The binder covers a largely helical patch of the arginine repressor, along with nearby loops and the end of the chain, where aromatic side chains lie among arginines and glutamines. The binder itself is a 70-residue minibinder with three helices. All structures and effects described here are computed predictions, and real binding may differ.

Target sequence: MTEKARRHEQILALIRQEAIGTQEDLAKSLQESGILTTQSTLSKDIKELQVSKVPTGDGGFRYRIPETRSSLSGRGLFQRKLVDFVVGIDGAENMLVLKTITGHAQGVCEALDQAEWPEIVGTIAGENTIFVLCRSSEHREELGKRIAAFKGEI

Starting design: SEEERKRRVARRVMHQFQEKVLAAKDPADFPRYEEQLRQQLREQGLTDAEIERVAAKARAFSAAVAKVPQ

Here is the predicted structure of the unmutated complex.
């Protein structure tokens, strides 16, 4: 395996497992894994790998492999939509409220509906907010934890 | 620092676990993936308490995935 191929493989592994948003942070993470490189080399690598920046939901960005190169389907695509676009989970009584990046609420809501979770009575999506009517306050808490767990946050 | 190293290892191992769970055909395999995660963390020097904190998150993730149709 060439040094370039080894470096490319590690770059892909790192951006999958960490929210890396700058070439500087990527170089630092590569160095910590034993790969020394320059920012000019990384810039070429990013272009060759067709890696792009996507929003993280907290106002920042992270590197991702473009969706057209992804083999995600079903549960993987569902998880990706939650990670990429849901920026807040809150609630009152039996209403779970998901905040999303503007323009993405309907796509996230559709994915949520397709899960067919019995705790959900119904949903409404706007531009950046999803209201999820739950059968009880207990179900609302359970769903909130489930979504946070599915996003890898708890 | 050592704490930063352990956090990066935990994230890498968790991501590998999540990929396996998301791709799995049979939820009966999830306990085996958790055991692999535990062993990888042990080999990297995490304590039993640190491993259990990561494993608890891994179980919460796999339980959530089991609730999503394939």
């Amino acid at each position: 395996m060439t040094e370039k191929a080894r470096r490319h493989e590690q770059i892909l592994a790192l951006i999958r497992q960490e929210a890396i948003g700058t070439q500087e942070d990527l170089a630092k993470s590569l160095q910590e894994s034993g790969i020394l490189t320059t920012q000019s080399t990384l810039s070429k690598d990013i272009k060759e790998l067709q890696v792009s920046k996507v929003p993280t939901g907290d106002g920042g960005f992270r590197y991702r492999i473009p969706e057209t190169r992804s083999s995600l389907s079903g549960r993987g695509l569902f998880q990706r939509k939650l990670v990429d676009f849901v920026v807040g989970i809150d609630g009152a009584e039996n209403m779970l409220v998901l905040k999303t990046i503007t323009g993405h609420a309907q796509g996230v809501c559709e994915a949520l509906d397709q899960a067919e979770w019995p705790e959900i009575v119904g949903t409404i999506a706007g531009e950046n907010t999803i209201f999820v009517l739950c059968r009880s306050s207990e179900h609302r808490e359970e769903l909130g934890k489930r979504i946070a767990a599915f996003k890898g946050e708890i | 620092s050592e704490e930063e190293r352990k956090r990066r290892v935990a994230r890498r191992v968790m991501h590998q676990f999540q990929e396996k769970v998301l791709a799995a055909k049979d939820p009966a395999d999830f306990p085996r993936y958790e055991e692999q995660l535990r062993q990888q963390l042990r080999e990297q020097g995490l304590t039993d308490a640190e491993i259990e904190r990561v494993a608890a998150k891994a179980r919460a993730f796999s339980a959530a995935v089991a609730k999503v149709p394939q």

At the start, the binder's first helix sets R8 against target E32, H15 against target R16 and Q17, and L22 against target R75, G76 and Q79. Its third helix and tail gather F61, A64, V65 and V68 around target F150, while binder K57 rests on target I154.

## Candidate 1: Q18→L and A24→V

On a quick pass, Q18→L with A24→V seems to hurt predicted binding badly. Binder Q18, in the first helix, only grazes target Q79 and G152, and loop residue A24 hardly reaches target R75. Both substitutions add hydrophobic surface, but the variant has no reliable placement on the target, and such light original contacts do not explain the loss.

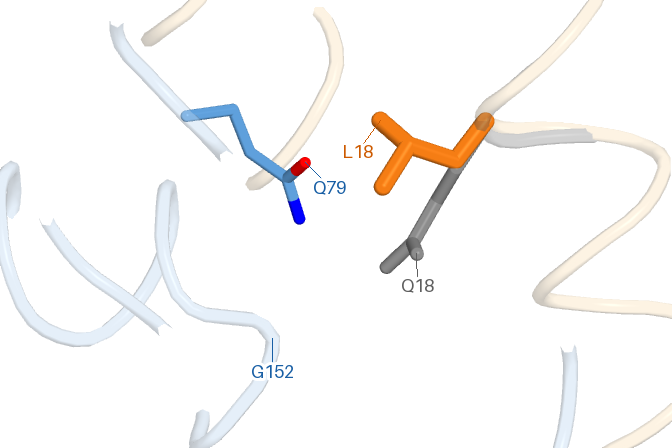
Q18→L overlaid on the earlier pose near target Q79 and G152, with the old side chain gray, the new one orange and target residues blue. Each close-up shows one of several predicted models, with close polar atoms joined by dashes; some don't hold up in repeat predictions, and the text doesn't count them.

## Candidate 2: F61→W

F61→W is a large loss for predicted binding. In the binder's third helix, F61 lies against target Q79 and F150. Tryptophan is also aromatic, yet with it the complex is no longer modelled with confidence. Its larger double ring may not fit the space that phenylalanine occupies.

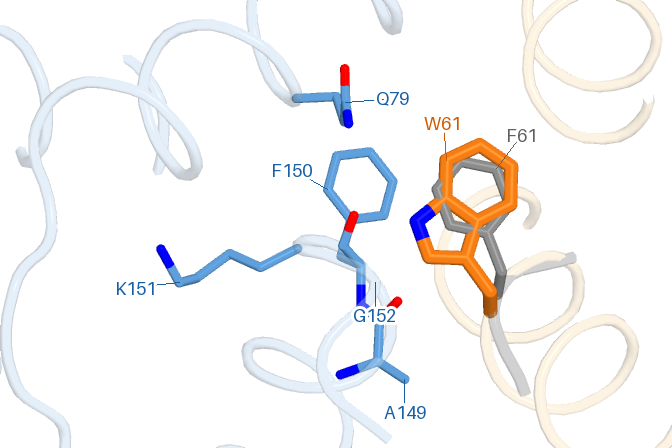
F61→W overlaid on the earlier pose, with target Q79, A149 and F150.

## Candidate 3: K57→L and A64→M

In the variant with K57→L and A64→M, the bond with the target is predicted to be far weaker than in the best design so far. Both sit in the third helix, K57 against target I154 and A64 against target R146 and F150. The new binding mode is uncertain. Methionine may crowd a spot suited to alanine's methyl group, though either substitution could be responsible.

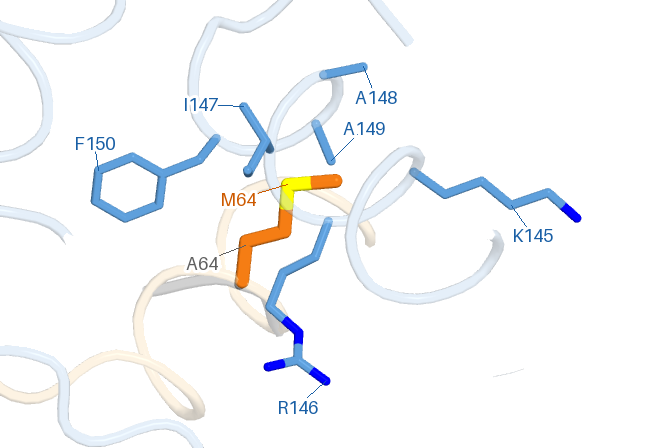
A64→M overlaid on the earlier pose, beside target residues K145 to F150.

## Candidate 4: Q70→N

When binding is computed for Q70→N, the substitution neither helps nor hurts appreciably. Q70, the binder's last residue, leans on target R75, and the shorter asparagine forms a hydrogen bond with it instead. A hydrogen bond at a chain end may gain little, since water competes for the same groups. The starting design stays in place.

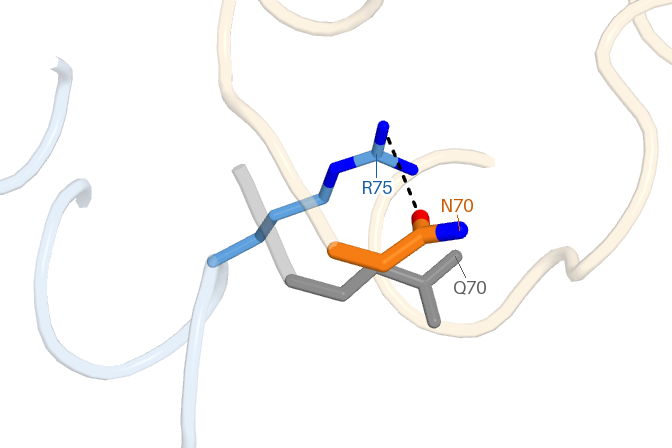
Q70→N beside target R75.

## Candidate 5: P27→E and R38→Q

At first look, P27→E with R38→Q seems to help predicted binding greatly. Neither original residue, both in the second helix, keeps a contact with the target. The new E27 forms a salt bridge with target R75, pairing a negative carboxylate with a positive guanidinium group, while binder Q38 still makes no lasting contact. The bridge is the likelier cause, although this pair alone cannot separate the effects. Both substitutions are carried forward.

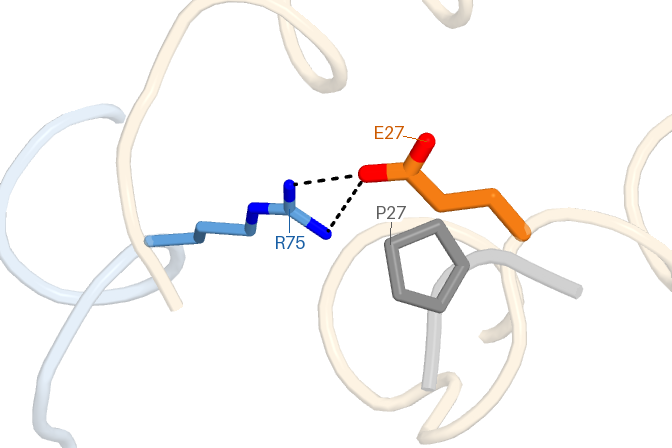
P27→E beside target R75.

## Candidate 6: L22→K and K67→L

L22→K with K67→L is a heavy loss for modelled binding. Binder L22 nestles against target R75, G76 and Q79, so lysine there would bring a positive charge close to an arginine. Binder K67 touches target W117 and R146, and its backbone hydrogen-bonds to W117. Leucine would remove the like-charge pairing with R146, but any such relief fails to rescue a variant with no dependable pose.

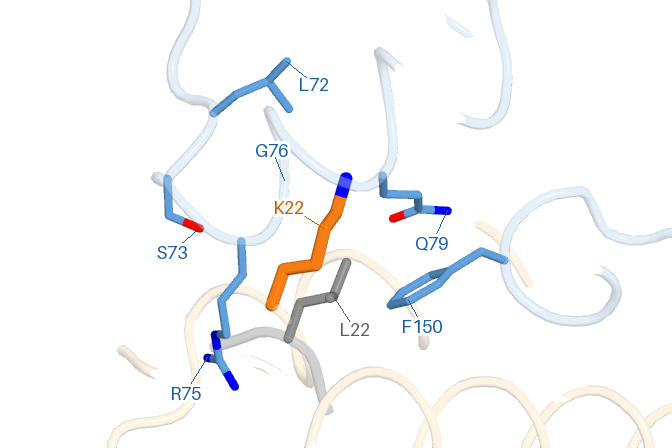
L22→K among target S73, R75, G76 and Q79.

## Candidate 7: E27→D and A64→P

With E27→D and A64→P, the hold on the target is expected to be much weaker than in the best design so far. The binder cannot be placed confidently, so the reasons are inferred. Aspartate keeps the charge that pairs with target R75 but has less reach. Proline lacks a backbone amide hydrogen and may distort the third helix where A64 meets target R146 and F150.

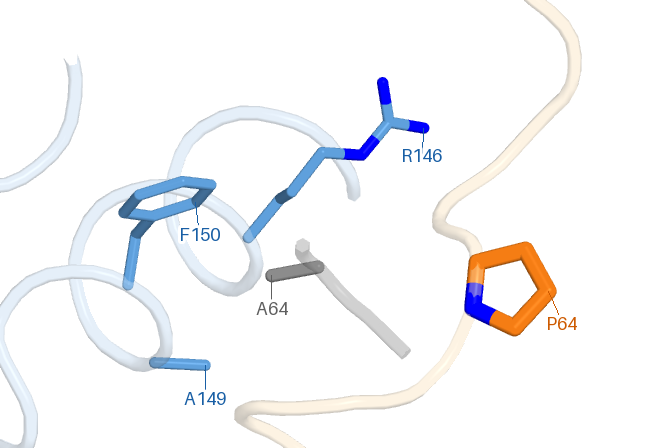
A64→P overlaid on the earlier pose, with target R146, A149 and F150.

## Candidate 8: E19→N and F61→M

Evaluated together, E19→N and F61→M hurt predicted binding severely. E19, in the first helix, only brushes target R16, whereas F61 presses its ring against target Q79 and F150. No trustworthy arrangement emerges for the variant. Flexible methionine may be a poor substitute for a flat, rigid ring, though a cost from E19→N cannot be excluded.

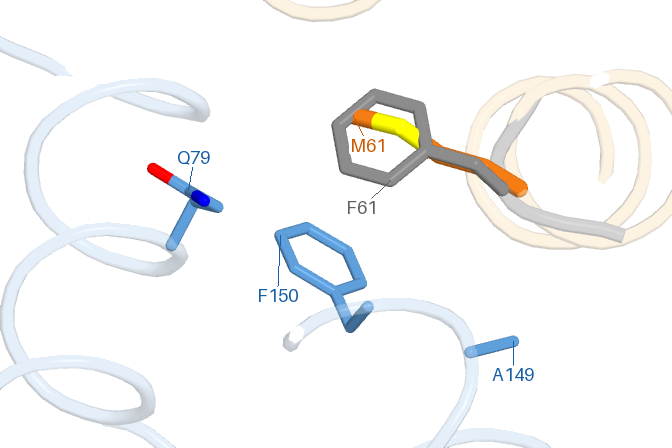
F61→M overlaid on the earlier pose, with target Q79, A149 and F150.

## Candidate 9: L22→S and K57→M

A quick pass on L22→S with K57→M suggests much poorer predicted binding, and leaves the pose in doubt. Small, polar serine probably cannot cover target R75, G76 and Q79 as leucine does. Methionine keeps a long chain that could meet target I154 but drops lysine's charge, and its share of the loss is unknown.

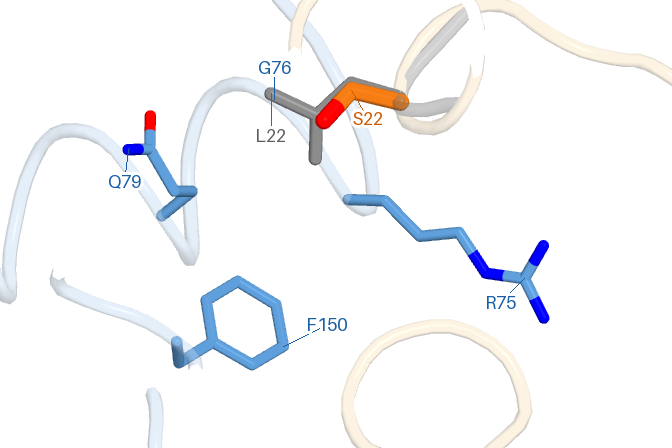
L22→S overlaid on the earlier pose, with target R75, G76, Q79 and F150.

## Candidate 10: E19→L and F30→Y

E19→L with F30→Y is a major loss for computed binding. Both lie at the fringe of the interface, E19 near target R16 and second-helix F30 near target R75. One substitution removes a negative charge and the other adds a hydroxyl group. The variant's position is unresolved, and the faint earlier contacts offer no clear explanation.

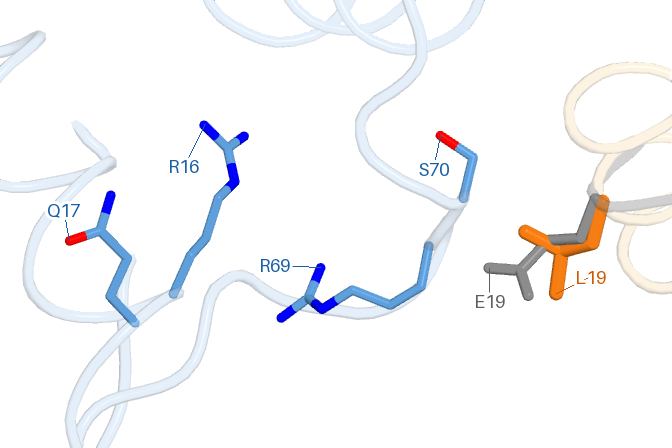
E19→L with target R16, Q17, R69 and S70.

## Candidate 11: Q18→N and V68→A

In the variant with Q18→N and V68→A, modelled binding is far weaker than in the best design so far. In the binder's tail, V68 touches target R75, F78, W117 and F150, and its backbone hydrogen-bonds to R75. Alanine keeps only the packing against R75 and F150, while binder N18 loses glutamine's marginal contacts. Removing valine's branches from an aromatic patch is the more plausible cause, though it is not tested alone.

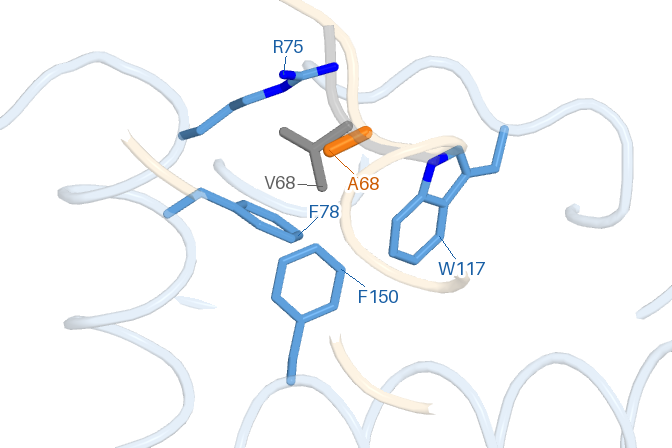
V68→A with target R75, F78, W117 and F150.

## Candidate 12: E27→Q

Evaluated by itself, E27→Q hurts predicted binding. Glutamine has nearly the shape of glutamate but no charge, and the salt bridge to target R75 disappears with no lasting contact to replace it. Such a close swap is a useful control: it supports the idea that the charge at binder position 27 contributes to the earlier gain.

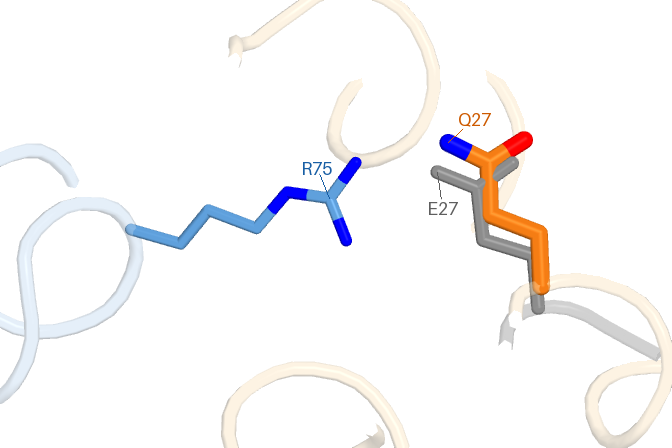
E27→Q beside target R75.

## Candidate 13: E27→L and A64→L

At first look, E27→L with A64→L seems to hurt modelled binding sharply, and no convincing complex forms. Leucine at binder position 27 cannot make a salt bridge with target R75. At position 64 it adds bulk where alanine sits close to target R146 and F150. Lost attraction and crowding may both contribute.

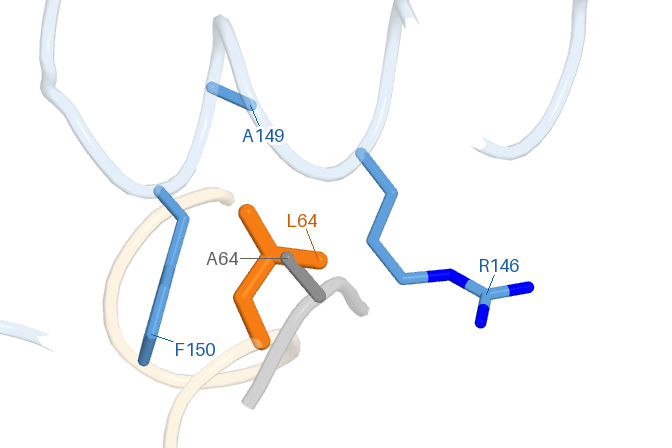
A64→L with target R146, A149 and F150.

## Candidate 14: Q70→W

Q70→W is a large loss for predicted binding. Where glutamine touches only target R75, tryptophan spreads over target G74, R75, F78, Q114 and A115. Contacts around R75 also rearrange: it loses the salt bridge with binder E27 and backbone hydrogen bonds with binder V65 and V68, gaining backbone hydrogen bonds with binder L22 and A24. The wider contact apparently comes at the price of a more favorable setting for this arginine.

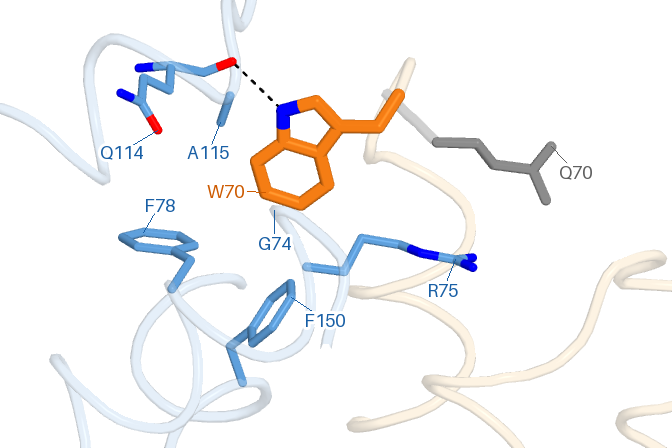
Q70→W with target G74, R75, F78, Q114 and A115.

## Candidate 15: A64→K

In the A64→K variant, the bond with the target is expected to be far weaker than in the best design so far, and the pose becomes unreliable. Lysine puts a long, positive side chain where alanine meets target R146 and F150. Repulsion from R146 may matter, but limited room would also fit the losses in the variants carrying methionine or leucine here.

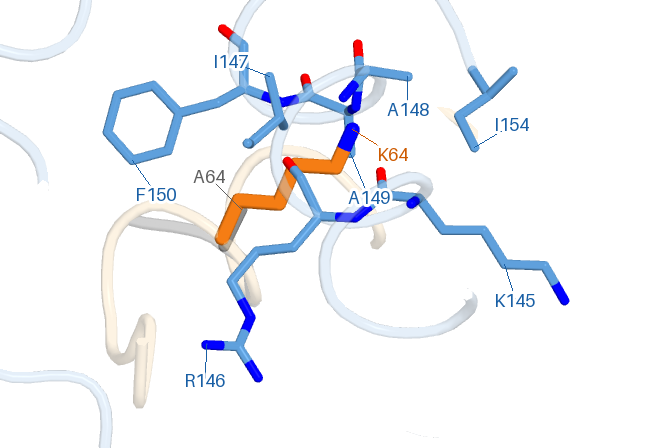
A64→K overlaid on the earlier pose, with target K145 to F150 and I154.

## Candidate 16: Q70→Y

When binding is computed for Q70→Y, the substitution hurts it greatly. Glutamine rests against target R75, but tyrosine's contacts cannot be read because the binder's placement is uncertain. With asparagine tolerated and tryptophan also costly, a large ring at the binder's end seems a poor neighbor for this arginine.

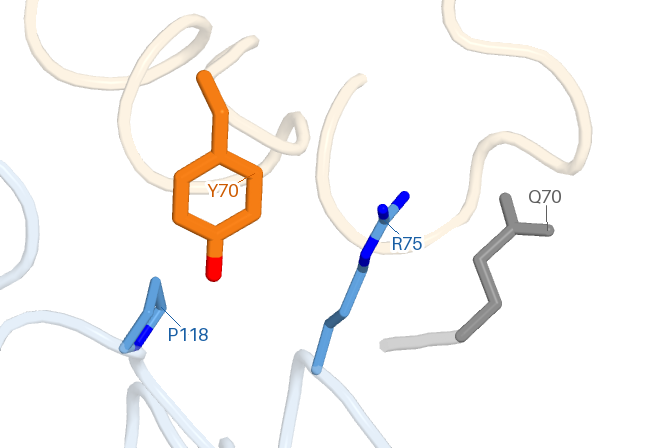
Q70→Y overlaid on the earlier pose, with target R75 and P118.

## Candidate 17: K57→H

On a quick pass, K57→H seems to help predicted binding. Histidine lies against target I154 as lysine does, and R11 and M14 of the binder's first helix now close in on that residue too. The compact ring may let the target's terminal isoleucine settle between the first and third helices. The substitution is carried forward.

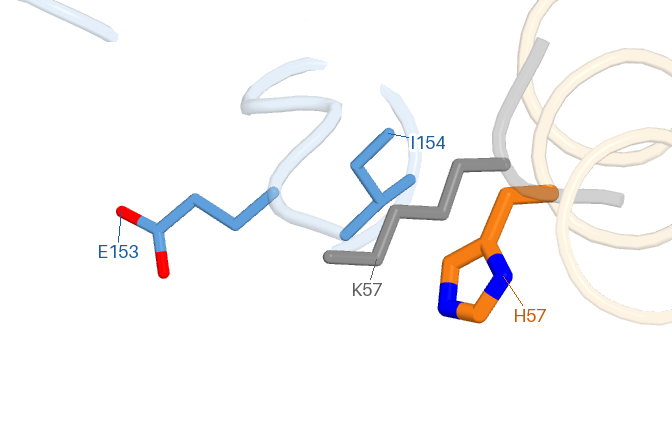
K57→H with target E153 and I154.

## Candidate 18: H57→F and F61→W

H57→F with F61→W is a steep loss for modelled binding. Binder F57 reaches target G152 and E153 as well as I154. However, W61 keeps only the contact with target Q79, and both it and binder V68 lose target F150. This agrees with the result for F61→W alone and suggests disturbed packing around F150, while the effect of H57→F remains open.

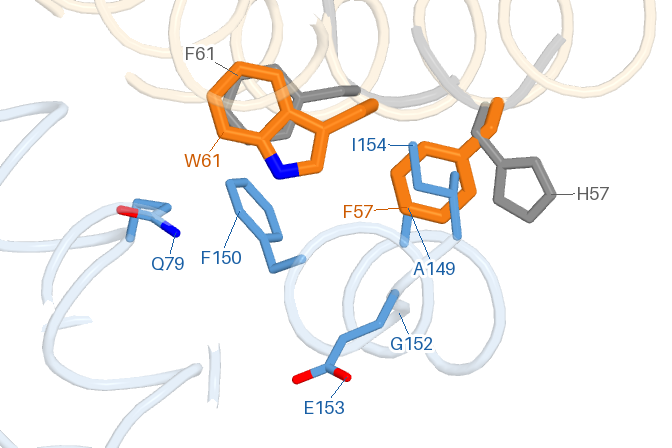
H57→F and F61→W, with the old binder overlaid on the new pose, near target Q79, F150, G152, E153 and I154.

## Candidate 19: A60→V

With A60→V, predicted binding is much weaker than in the best design so far. At this third-helix position, alanine and valine alike only skim target A149, but binder R11 loses its contact with target I154. Valine's branching next to the backbone suits helices less well and may shift the packing, although the contacts hardly explain so large a drop.

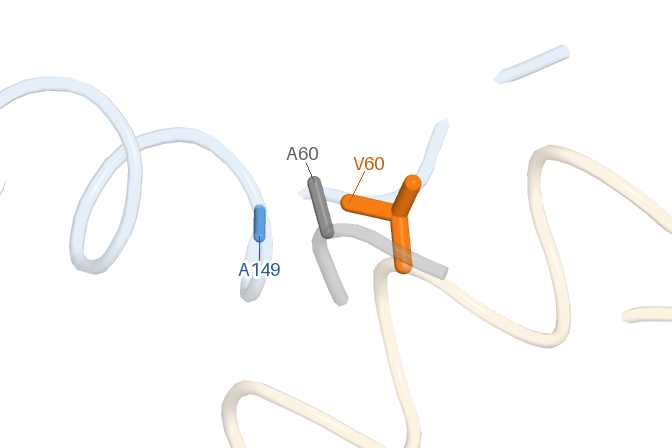
A60→V beside target A149.

## What the target wants from a binder

The best design overall is candidate 17, which carries P27→E, R38→Q and K57→H. Its interface is modelled with confidence, and it is predicted to bind far better than the starting design.

Final design: SEEERKRRVARRVMHQFQEKVLAAKDEADFPRYEEQLQQQLREQGLTDAEIERVAAHARAFSAAVAKVPQ

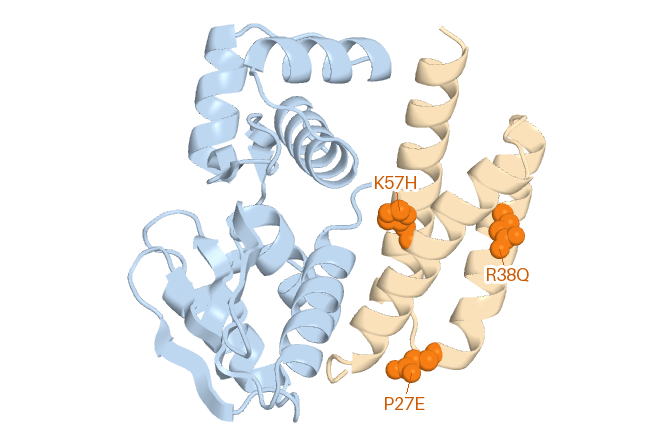
The final complex, with the target pale blue, the binder pale orange and the side chains from P27→E, R38→Q and K57→H as orange spheres.

The predictions favor a binder that surrounds target R75, with glutamate at binder position 27 for a salt bridge, leucine at 22 for packing, and backbone hydrogen bonds from V65 and V68. Around target F150 they favor closely fitted nonpolar side chains: phenylalanine at binder position 61, alanine at 64, and the valines at 65 and 68, the last also reaching target F78. At target I154 they prefer histidine to lysine at binder position 57, with R11 and M14 alongside. Support for binder L22 and V68 comes from paired substitutions, and for V65 from contacts alone.

The predictions disfavor removing the charge at binder position 27, enlarging the side chains at 60, 61 or 64, and placing a large aromatic ring at 70, where glutamine or asparagine serves. On this surface, added bulk is expected to cost more than it gains when it disturbs the contacts around target R75 or F150.